# Design review: a minibinder for restriction endonuclease subunit S

The target is restriction endonuclease subunit S from Bacteroides acidifaciens, or possibly one domain of it.

Target sequence: MRFPEFKGEWKKKHLSELVGDIKDRISTSSLSVDNYVSTENILQNFQGVTLATSLPHNTNVTAFRKDDILFSNIRPYLKKIWYASYDGGCSTDVFVFRNSGMCSAMFLYHLIANDKFINYVMLGTKGTKMPRGDKQQIIQYVVYLPSKLEQNKIATFLSLLDSRIEAQIKIIEKYKSLIKGIRYYILEESTHYNYLGNLCDIIKGHQVNLDNLLKHGKYYVMNGGTQPSGYYNSYNTNAGTISISEGGNSCGYVQYNKENFWSGGHCYTLQNIKGELTEKYLYHYLKSNEKMIMALRVGSGLPNIQKKDLMSLRIPIPAKENQKKISCLLDSIEDKISVETNVMTKFMQQKQYLLANLFI

Starting design: MKKLKKNLEKLVDKALRKGKISERDARDLRHLLRLALDLAGDDDDTPPRWIRNIIKFVLKFFFDDFDDDFDFDDLF

Structure prediction before any mutation:
Amino acid sequence: MRFPEFKGEWKKKHLSELVGDIKDRISTSSLSVDNYVSTENILQNFQGVTLATSLPHNTNVTAFRKDDILFSNIRPYLKKIWYASYDGGCSTDVFVFRNSGMCSAMFLYHLIANDKFINYVMLGTKGTKMPRGDKQQIIQYVVYLPSKLEQNKIATFLSLLDSRIEAQIKIIEKYKSLIKGIRYYILEESTHYNYLGNLCDIIKGHQVNLDNLLKHGKYYVMNGGTQPSGYYNSYNTNAGTISISEGGNSCGYVQYNKENFWSGGHCYTLQNIKGELTEKYLYHYLKSNEKMIMALRVGSGLPNIQKKDLMSLRIPIPAKENQKKISCLLDSIEDKISVETNVMTKFMQQKQYLLANLFI
Amino acid sequence: MKKLKKNLEKLVDKALRKGKISERDARDLRHLLRLALDLAGDDDDTPPRWIRNIIKFVLKFFFDDFDDDFDFDDLF
């Protein structure tokens, strides 16, 4: 795939020809959490940076400049790579790639913020639990450069996709904040309640042997996480069932399941819901109280939530007509979030396709 | 209740004409306001306080920094 106005061969280069050595140091006394970058605050999957939580005291760190590319050298498969938008300091576990001027800065970024580069880095890593890239091997990475005009067109197109992805992220977070605020006001409505244990049966699922879990399949399997553990060719739970994760670091995660699925050994389902509640209203109430449900966890290491503690949850029970109208309002916002998430996923897929097919 | 619906429609139309919200945001706002008003039912009575608070929150959310002197309680 190539823009049709461009001809000619791309020229072979090593990364060592495109980036310079960084010898600059800066005292942490002149830095703050706003301009210090460690491996912890570079986001995974090329998603930028967040604020640092702290910085080292009374020491010198690597100085970076705007337009440098920062690469976390710990567990390179996490894809923590950032195009710097400001000057600052970074930890020694962050490599700084400074454009030598041979290529466009944004084109260089897209060469590095790329699965091809990550896969290359992983070939030379040392260690099994905390693999680290080998700088001497990394700077030997082979790339091919077109003309500066073609570089700029490729980089501009990829940067426009990044901007659209960032805009979608902001829209999704906006509506997540909106639904949280509306849920807060709904909690003021009810005048009476009942305990969850009186309102439904809380059923633990059945463990699937790891050898039988599929990467792709007809029915997803829910266990203790926020995502499916895998797939299975059978289901044990009907669509329209609320699940609550029983074990793991995300125990207490509440989900409404729109499809038939397999409830695993670390998953509760809410079954036989009494007629005074609609299932969608119960889902929305539990989801709005998800943090409180997660706080019920017990145990060190691998936490779990006990059925007896879920049974004791107080569920407000408004009139059935109001439950349906509340659910309709909240469903509309969740559907909007789902639609906008699907749009973001499509942009991410387009970018991945272009990164695989626009570069040699 | 018809009066409130009309006042809310006029408010959204005004904000759209002044460029304070996009056409996309105006569609979403109208949809959410309709659903929020459905919570109040068909009566001519003023909506309950919790529904009024939802309507005000939704309006403030879409009209970020909308004139601090404007009191959304005047809609009711």
């Amino acid at each position: 795939m190539r823009f049709p106005e461009f001809k000619g061969e791309w020229k072979k280069k090593h990364l060592s020809e495109l980036v310079g050595d960084i010898k600059d140091r800066i005292s942490t006394s002149s830095l703050s959490v706003d301009n210090y970058v460690s491996t912890e605050n570079i986001l995974q999957n090329f998603q930028g940076v967040t604020l640092a939580t702290s910085l080292p005291h009374n020491t010198n760190v690597t100085a970076f400049r705007k337009d440098d590319i920062l690469f976390s050298n710990i567990r390179p498969y996490l894809k923590k790579i950032w195009y710097a938008s400001y000057d600052g300091g970074c930890s020694t576990d962050v490599f700084v790639f400074r454009n030598s001027g041979m290529c466009s800065a944004m084109f260089l970024y897209h060469l590095i913020a790329n699965d091809k580069f990550i896969n290359y880095v992983m070939l030379g890593t040392k260690g099994t639990k905390m693999p680290r890239g080998d700088k001497q091997q990394i700077i030997q990475y082979v790339v091919y450069l077109p003309s500066k005009l073609e570089q700029n067109k490729i980089a501009t197109f990829l940067s426009l996709l990044d901007s659209r992805i960032e805009a979608q992220i902001k829209i999704i977070e906006k509506y997540k904040s909106l639904i949280k605020g509306i849920r807060y006001y709904i909690l003021e409505e009810s005048t009476h309640y009942n305990y969850l244990g009186n309102l439904c049966d809380i059923i633990k699922g059945h463990q699937v042997n790891l050898d039988n879990l599929l990467k792709h399949g007809k029915y997803y399997v829910m266990n203790g996480g926020t995502q499916p553990s895998g797939y299975y060719n059978s289901y044990n739970t009907n669509a329209g069932t609320i699940s609550i994760s029983e074990g793991g670091n995300s125990c207490g995660y509440v989900q409404y399941n729109k499809e038939n699925f397999w409830s695993g050994g670390h998953c509760y389902t809410l079954q036989n819901i009494k007629g005074e509640l609609t299932e969608k209203y119960l889902y929305h109430y539990l989801k709005s109280n998800e943090k409180m449900i997660m706080a019920l966890r017990v145990g060190s290491g691998l936490p779990n939530i006990q059925k007896k503690d879920l049974m004791s949850l107080r569920i407000p029970i408004p009139a059935k007509e109001n439950q349906k109208k509340i659910s309709c309002l909240l469903d509309s916002i969740e559907d909007k979030i789902s639609v906008e998430t699907n749009v973001m996923t499509k942009f991410m897929q387009q970018k991945q396709y272009l990164l695989a097919n626009l570069f040699i | 209740m018809k009066k409130l619906k009309k006042n809310l429609e006029k408010l959204v139309d005004k904000a759209l004409r002044k460029g304070k919200i996009s056409e996309r945001d105006a569609r979403d706002l109208r949809h959410l306001l309709r659903l929020a008003l459905d919570l109040a039912g068909d009566d001519d009575d003023t909506p309950p306080r919790w529904i009024r608070n939802i309507i005000k929150f939704v309006l403030k959310f879409f009209f970020d920094d909308f004139d601090d002197d404007f009191d959304f309680d005047d809609l009711f």

All structures and outcomes here are computed predictions of the binding interface, and none has been measured.

Step 1. Versus the starting design, L32M is predicted to bind worse. Binder L32, on helix 2, rests against target I333. Methionine keeps that contact and reaches further, to target Y175 and L178, so the contacts alone do not explain the decline. One possibility is that a flexible chain costs more to hold in place than the compact, branched leucine. The starting design remains the running best.

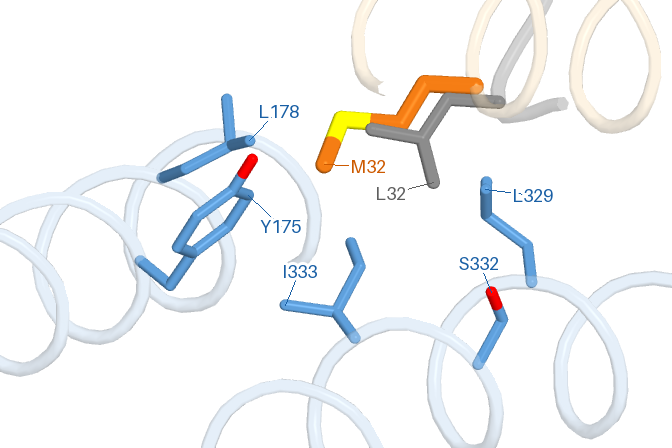
L32M with target Y175, L178, L329, S332 and I333, showing the old side chain in gray, the new one in orange and the target's residues in blue. The close-ups each come from a single predicted structure, whose polar contacts are dashed; only those that persist from model to model count as bonds in the text.

Step 2. The predicted affinity conferred by L35Q, W50K, N53R and F61H together exceeds that of the running best. On binder helix 2, L35 lies against target C328 and L329. Glutamine still covers L329, and its amide hydrogen-bonds to target S332 and the backbone of C328. On helix 3, K50 trades the tryptophan's contacts with target I186, E189 and I326 for packing against Y185, which position 53 touches both before and after. H61 keeps the phenylalanine's contacts with target K174 and L178, exchanges S177 for Y175 and adds a backbone hydrogen bond with K174.

Elsewhere, binder L39 and I54 pick up target I186, and binder D64 replaces D25 as the salt-bridge partner of target K174. Binder D28 loses its hydrogen bond to target Y175, and binder F57 leaves target L178. Polar groups may suit the edges of this hydrophobic patch, but no single mutation can take the credit. All four are carried forward.

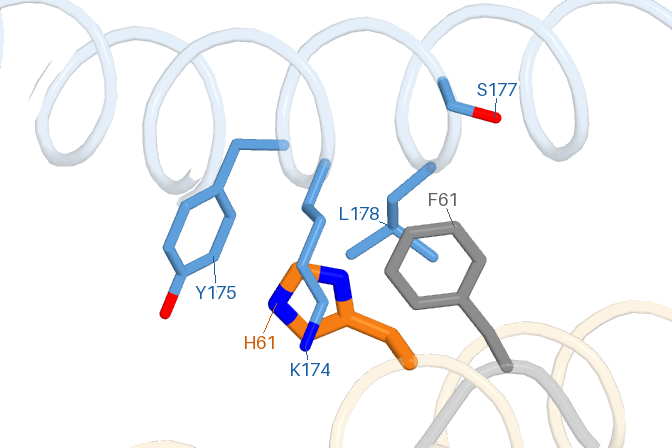
F61H with target K174, Y175, S177 and L178.

Step 3. Introducing F57L into the binder increases its predicted affinity for the target. In the running best, the phenylalanine on helix 3 lies over target G181 and Y185. Leucine keeps both and also meets target I182, while binder K50 gains a salt bridge with target E189. Glycine leaves a shallow hollow on a helix surface, and the smaller leucine probably settles into it more easily than a rigid ring. F57L joins the running best.

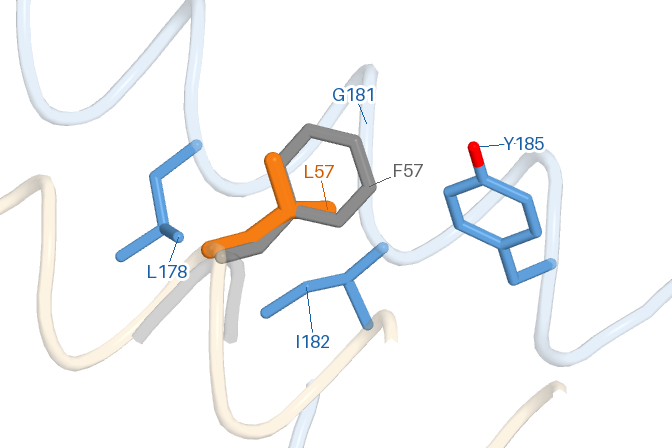
F57L with target L178, G181, I182 and Y185.

Step 4. Versus the running best, the variant with S22T, H31K, K50R and I54A is predicted to bind far worse. Binder I54, on helix 3, fits against target I182, Y185 and I186, whereas alanine only grazes Y185. R50 stays against Y185 but lacks the lysine's salt bridge with target E189. On helix 2, K31 loses the histidine's hydrogen bond to target S332, and binder Q35 lets go of the target C328 backbone. Loop position 22 has no lasting contact with either side chain. The hydrophobic gap at 54 is a likely cause, though the lost polar bonds may also count. None of these mutations is kept.

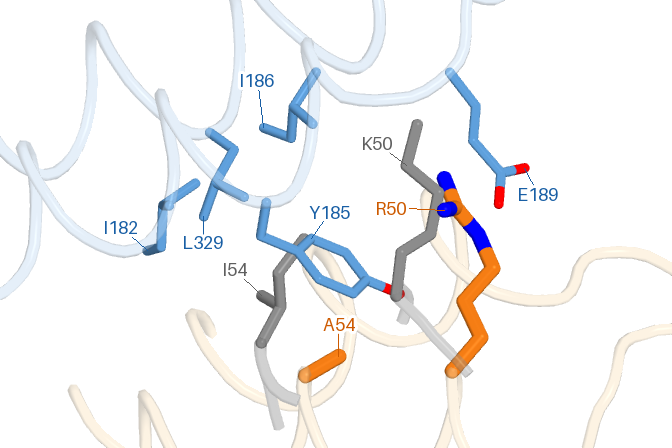
K50R and I54A with target I182, Y185, I186, E189 and L329.

Step 5. The predicted affinity conferred by D74A roughly equals that of the running best. This binder loop position does not engage the target as aspartate or as alanine, which fits the lack of effect. Small shifts appear elsewhere: binder D38 leans on target K325, binder R53 hydrogen-bonds to target Y185, and binder K50 loses its salt bridge with target E189. The running best keeps D74.

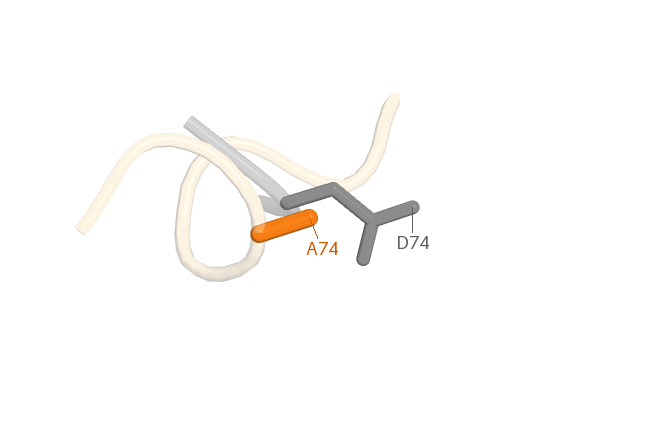
D74A, with no target residue near enough to be drawn.

Step 6. Introducing R24Q, A36V, L39Q and R53F into the binder leaves its predicted affinity about unchanged. On helix 2, Q24 removes a positive charge from beside target K336, and V36 turns the alanine's glancing touch on target L329 into real packing. Q39 keeps the leucine's contacts with target I186 and K325, exchanges I326 for L329 and hydrogen-bonds to the K325 backbone. On helix 3, F53 lies against target Y185 as the arginine does. The relieved repulsion and added packing might be offset by a more polar residue at 39, or each effect may simply be small. The set is not adopted.

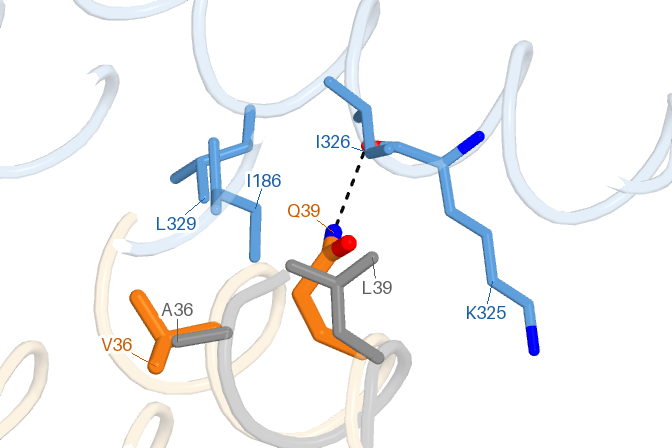
L39Q and A36V with target I186, K325, I326 and L329.

Step 7. Versus the running best, I54W with H61D is predicted to bind far worse. The variant has no reliably modelled binding position, so only the old contacts offer clues. Binder I54 sits against target I182, Y185 and I186, where tryptophan may be too bulky. Binder H61 covers target K174, Y175 and L178, and aspartate would replace its ring with a short, charged group beside nonpolar surface. Either helix 3 mutation could be responsible, and both are dropped.

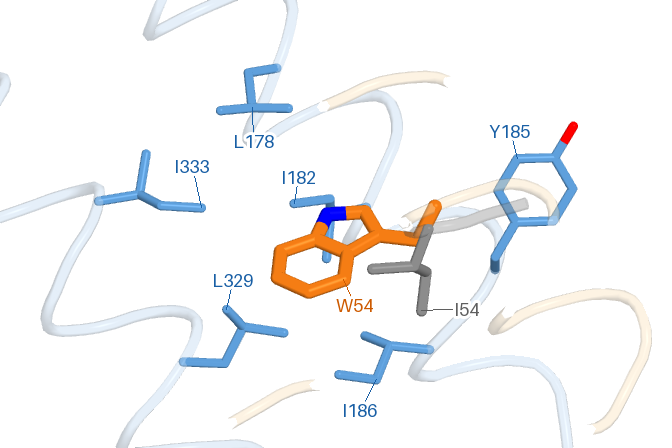
I54W laid onto the earlier design's pose, with target L178, I182, Y185, I186, L329 and I333.

Step 8. The predicted affinity conferred by V58I and F63L exceeds that of the running best. Binder V58, on helix 3, only brushes target L178 and I182, while isoleucine, one carbon larger, packs properly against I182. Position 63 has no persistent target contact before or after. Binder F62 also settles against target Y175 and binder D38 against target K325, although binder K50 loses its salt bridge with target E189. Filling a small gap at 58 is the simplest explanation, but an indirect contribution from L63 cannot be excluded. Both mutations enter the running best.

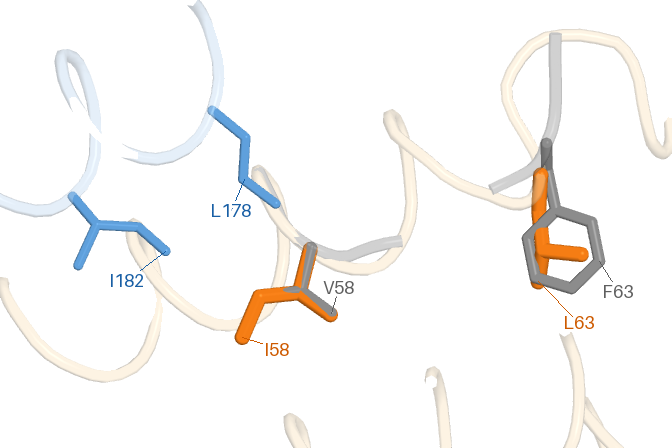
V58I and F63L with target L178 and I182.

Step 9. Introducing K5R and R53N into the binder makes little difference to its predicted affinity. Position 5, on helix 1, stays clear of the target. Binder R53 now both packs against target Y185 and hydrogen-bonds to it, and asparagine retains only the packing. That hydrogen bond therefore seems to be worth little, and this result casts doubt on N53R as a source of the gain in step 2. The running best is unchanged.

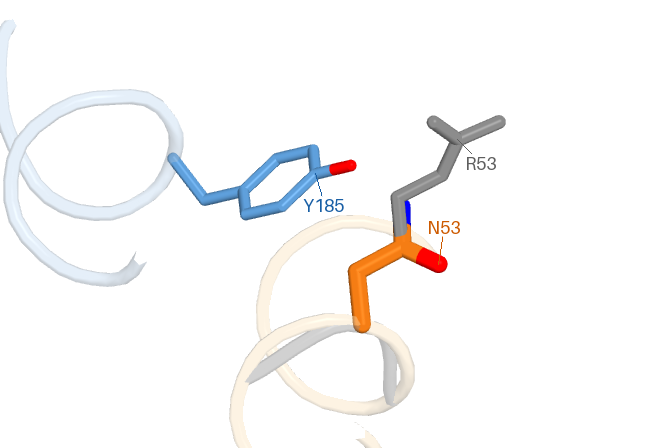
R53N with target Y185.

Step 10. Versus the running best, I58M is predicted to bind far worse. Methionine keeps the isoleucine's contact with target I182 and extends to target L329, and binder H61 gains a hydrogen bond to the target K174 backbone. Across on helix 2, however, binder H31 loses its hydrogen bond to target S332 and binder D38 its packing against target K325. The longer chain may overfill the space and disturb the seating of that helix. As in step 1, touching more target residues does not mean a better fit. I58 stays.

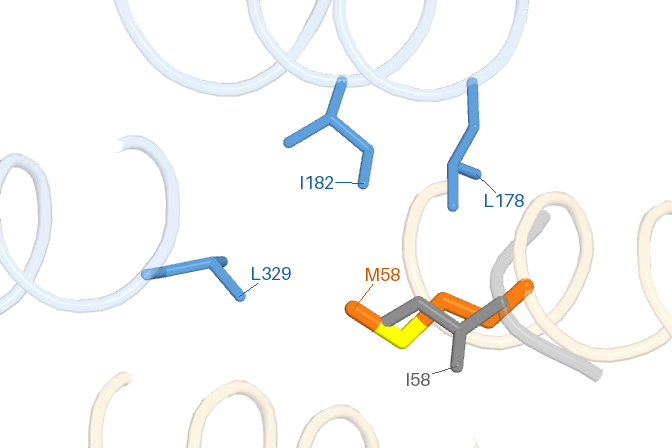
I58M with target L178, I182 and L329.

Step 11. The predicted affinity conferred by L57Y and I58F trails that of the running best by a wide margin. Binder Y57 keeps the leucine's contacts, adds target L178 and hydrogen-bonds to the target S177 backbone. Binder F58 spreads from target I182 to L178 and L329. Binder D25 regains its salt bridge with target K174, and binder D28 its hydrogen bond to target Y175. Against this, binder I54 loses target Y185, binder H61 its backbone hydrogen bond with K174, and binder D38 its packing against target K325. The adjacent rings probably crowd the interface, consistent with steps 3 and 10, though their effects cannot be separated. Neither is retained.

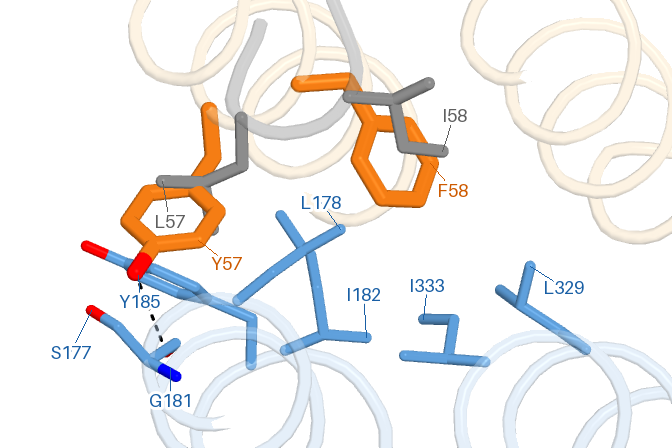
L57Y and I58F with target S177, L178, G181, I182, Y185, L329 and I333.

Step 12. Introducing K3R, L11F, R53N and F72Y into the binder leaves its predicted affinity essentially where it is. Positions 3 and 11 on helix 1 and position 72 in a loop form no stable contact with the target, before or after. Binder N53 again lies against target Y185 without the arginine's hydrogen bond, echoing step 9. The running best stands.

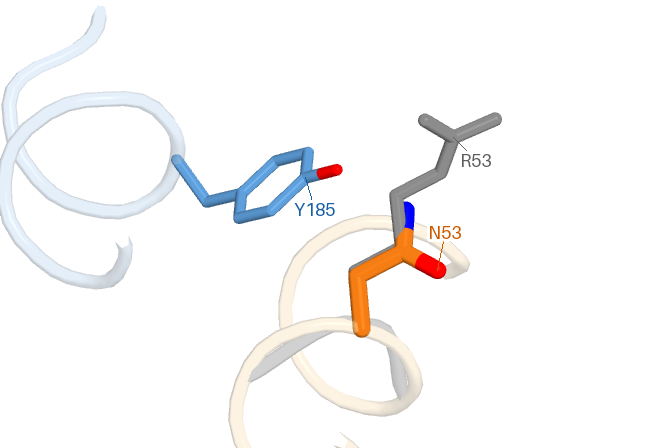
R53N with target Y185.

Step 13. Versus the running best, L39E with I54L is predicted to bind far worse, and the model cannot place the binder with confidence. Binder L39 normally nestles against target I186, K325 and I326. Glutamate would put a charge on this largely nonpolar surface, a cost that the nearby lysine may not repay. Since the similarly sized glutamine is accommodated in step 6, charge is the more plausible problem. Leucine at binder position 54 keeps the isoleucine's size but branches differently, which could also spoil the fit against target I182, Y185 and I186. Both mutations are discarded.

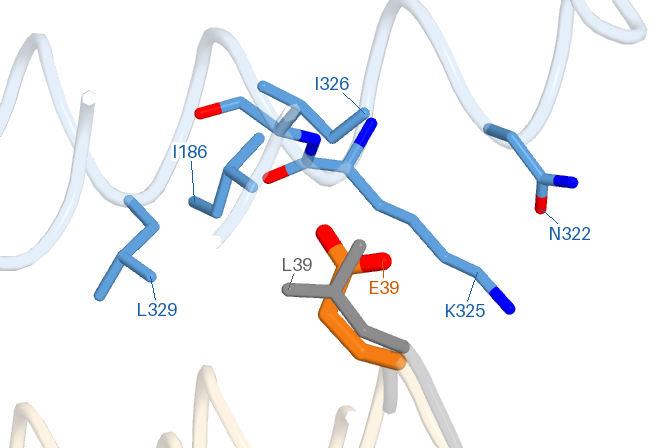
L39E with target I186, N322, K325, I326 and L329.

Step 14. The predicted affinity conferred by Q35M, L39E, R53Y and H61L falls far short of that of the running best, again with no dependable model of the complex. Binder M35 could not reproduce the glutamine's hydrogen bonds to target C328 and S332. Binder L61 removes the ring that covers target K174, Y175 and L178. Y53 seems a less likely cause, given that phenylalanine is accommodated beside target Y185 in step 6. L39E is shared with step 13, which makes it the leading suspect, although it is never tested alone. The set is rejected.

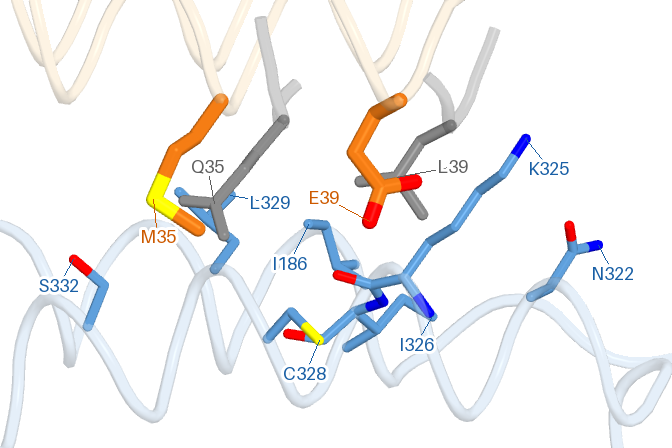
L39E and Q35M with target I186, N322, K325, I326, C328, L329 and S332.

The overall best design is the one from step 8, carrying L35Q, W50K, N53R, F57L, V58I, F61H and F63L. It is predicted to bind far better than the starting design, and its interface is modelled with confidence.

Final design: MKKLKKNLEKLVDKALRKGKISERDARDLRHLLRQALDLAGDDDDTPPRKIRRIIKLILKHFLDDFDDDFDFDDLF

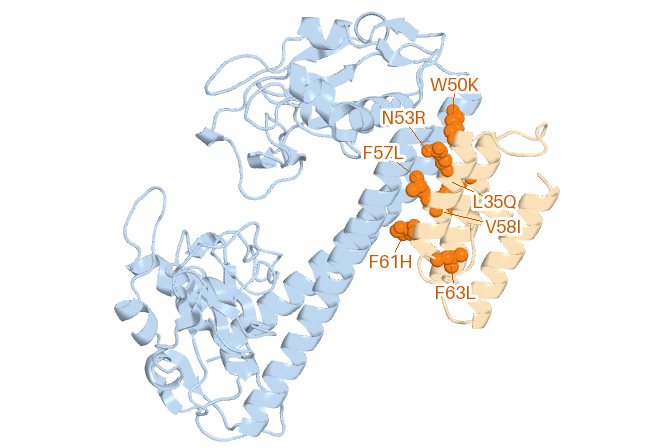
The whole final complex, with the target in pale blue, the binder in pale orange and the side chains that differ from the start as orange spheres.

Against this target, the predictions favor a hydrophobic core of medium-sized, branched side chains on binder helices 2 and 3. Binder I54, L57 and I58 cover target G181, I182, Y185 and I186, while binder L32 and L39 cover target I186, K325, I326, L329 and I333. Around that core, the favored design uses binder H31 and Q35 to hydrogen-bond to target S332, with Q35 also reaching the C328 backbone. It lays the rings of binder H61 and F62 against target Y175, and pairs binder D28 with target K336 and binder K50 with target E188. Binder position 53 accepts varied side chains, and the mutations tried away from the interface show no clear effect of their own.

The predictions disfavor methionine at binder positions 32 and 58, and phenylalanine relative to leucine at 57. On evidence from combined mutations only, they also argue against rings at 57 and 58 together, changes of size or branching at 54, and a negative charge at 39 or 61. A side chain that fits its space closely tends to fare better in these models than one that reaches more of the target.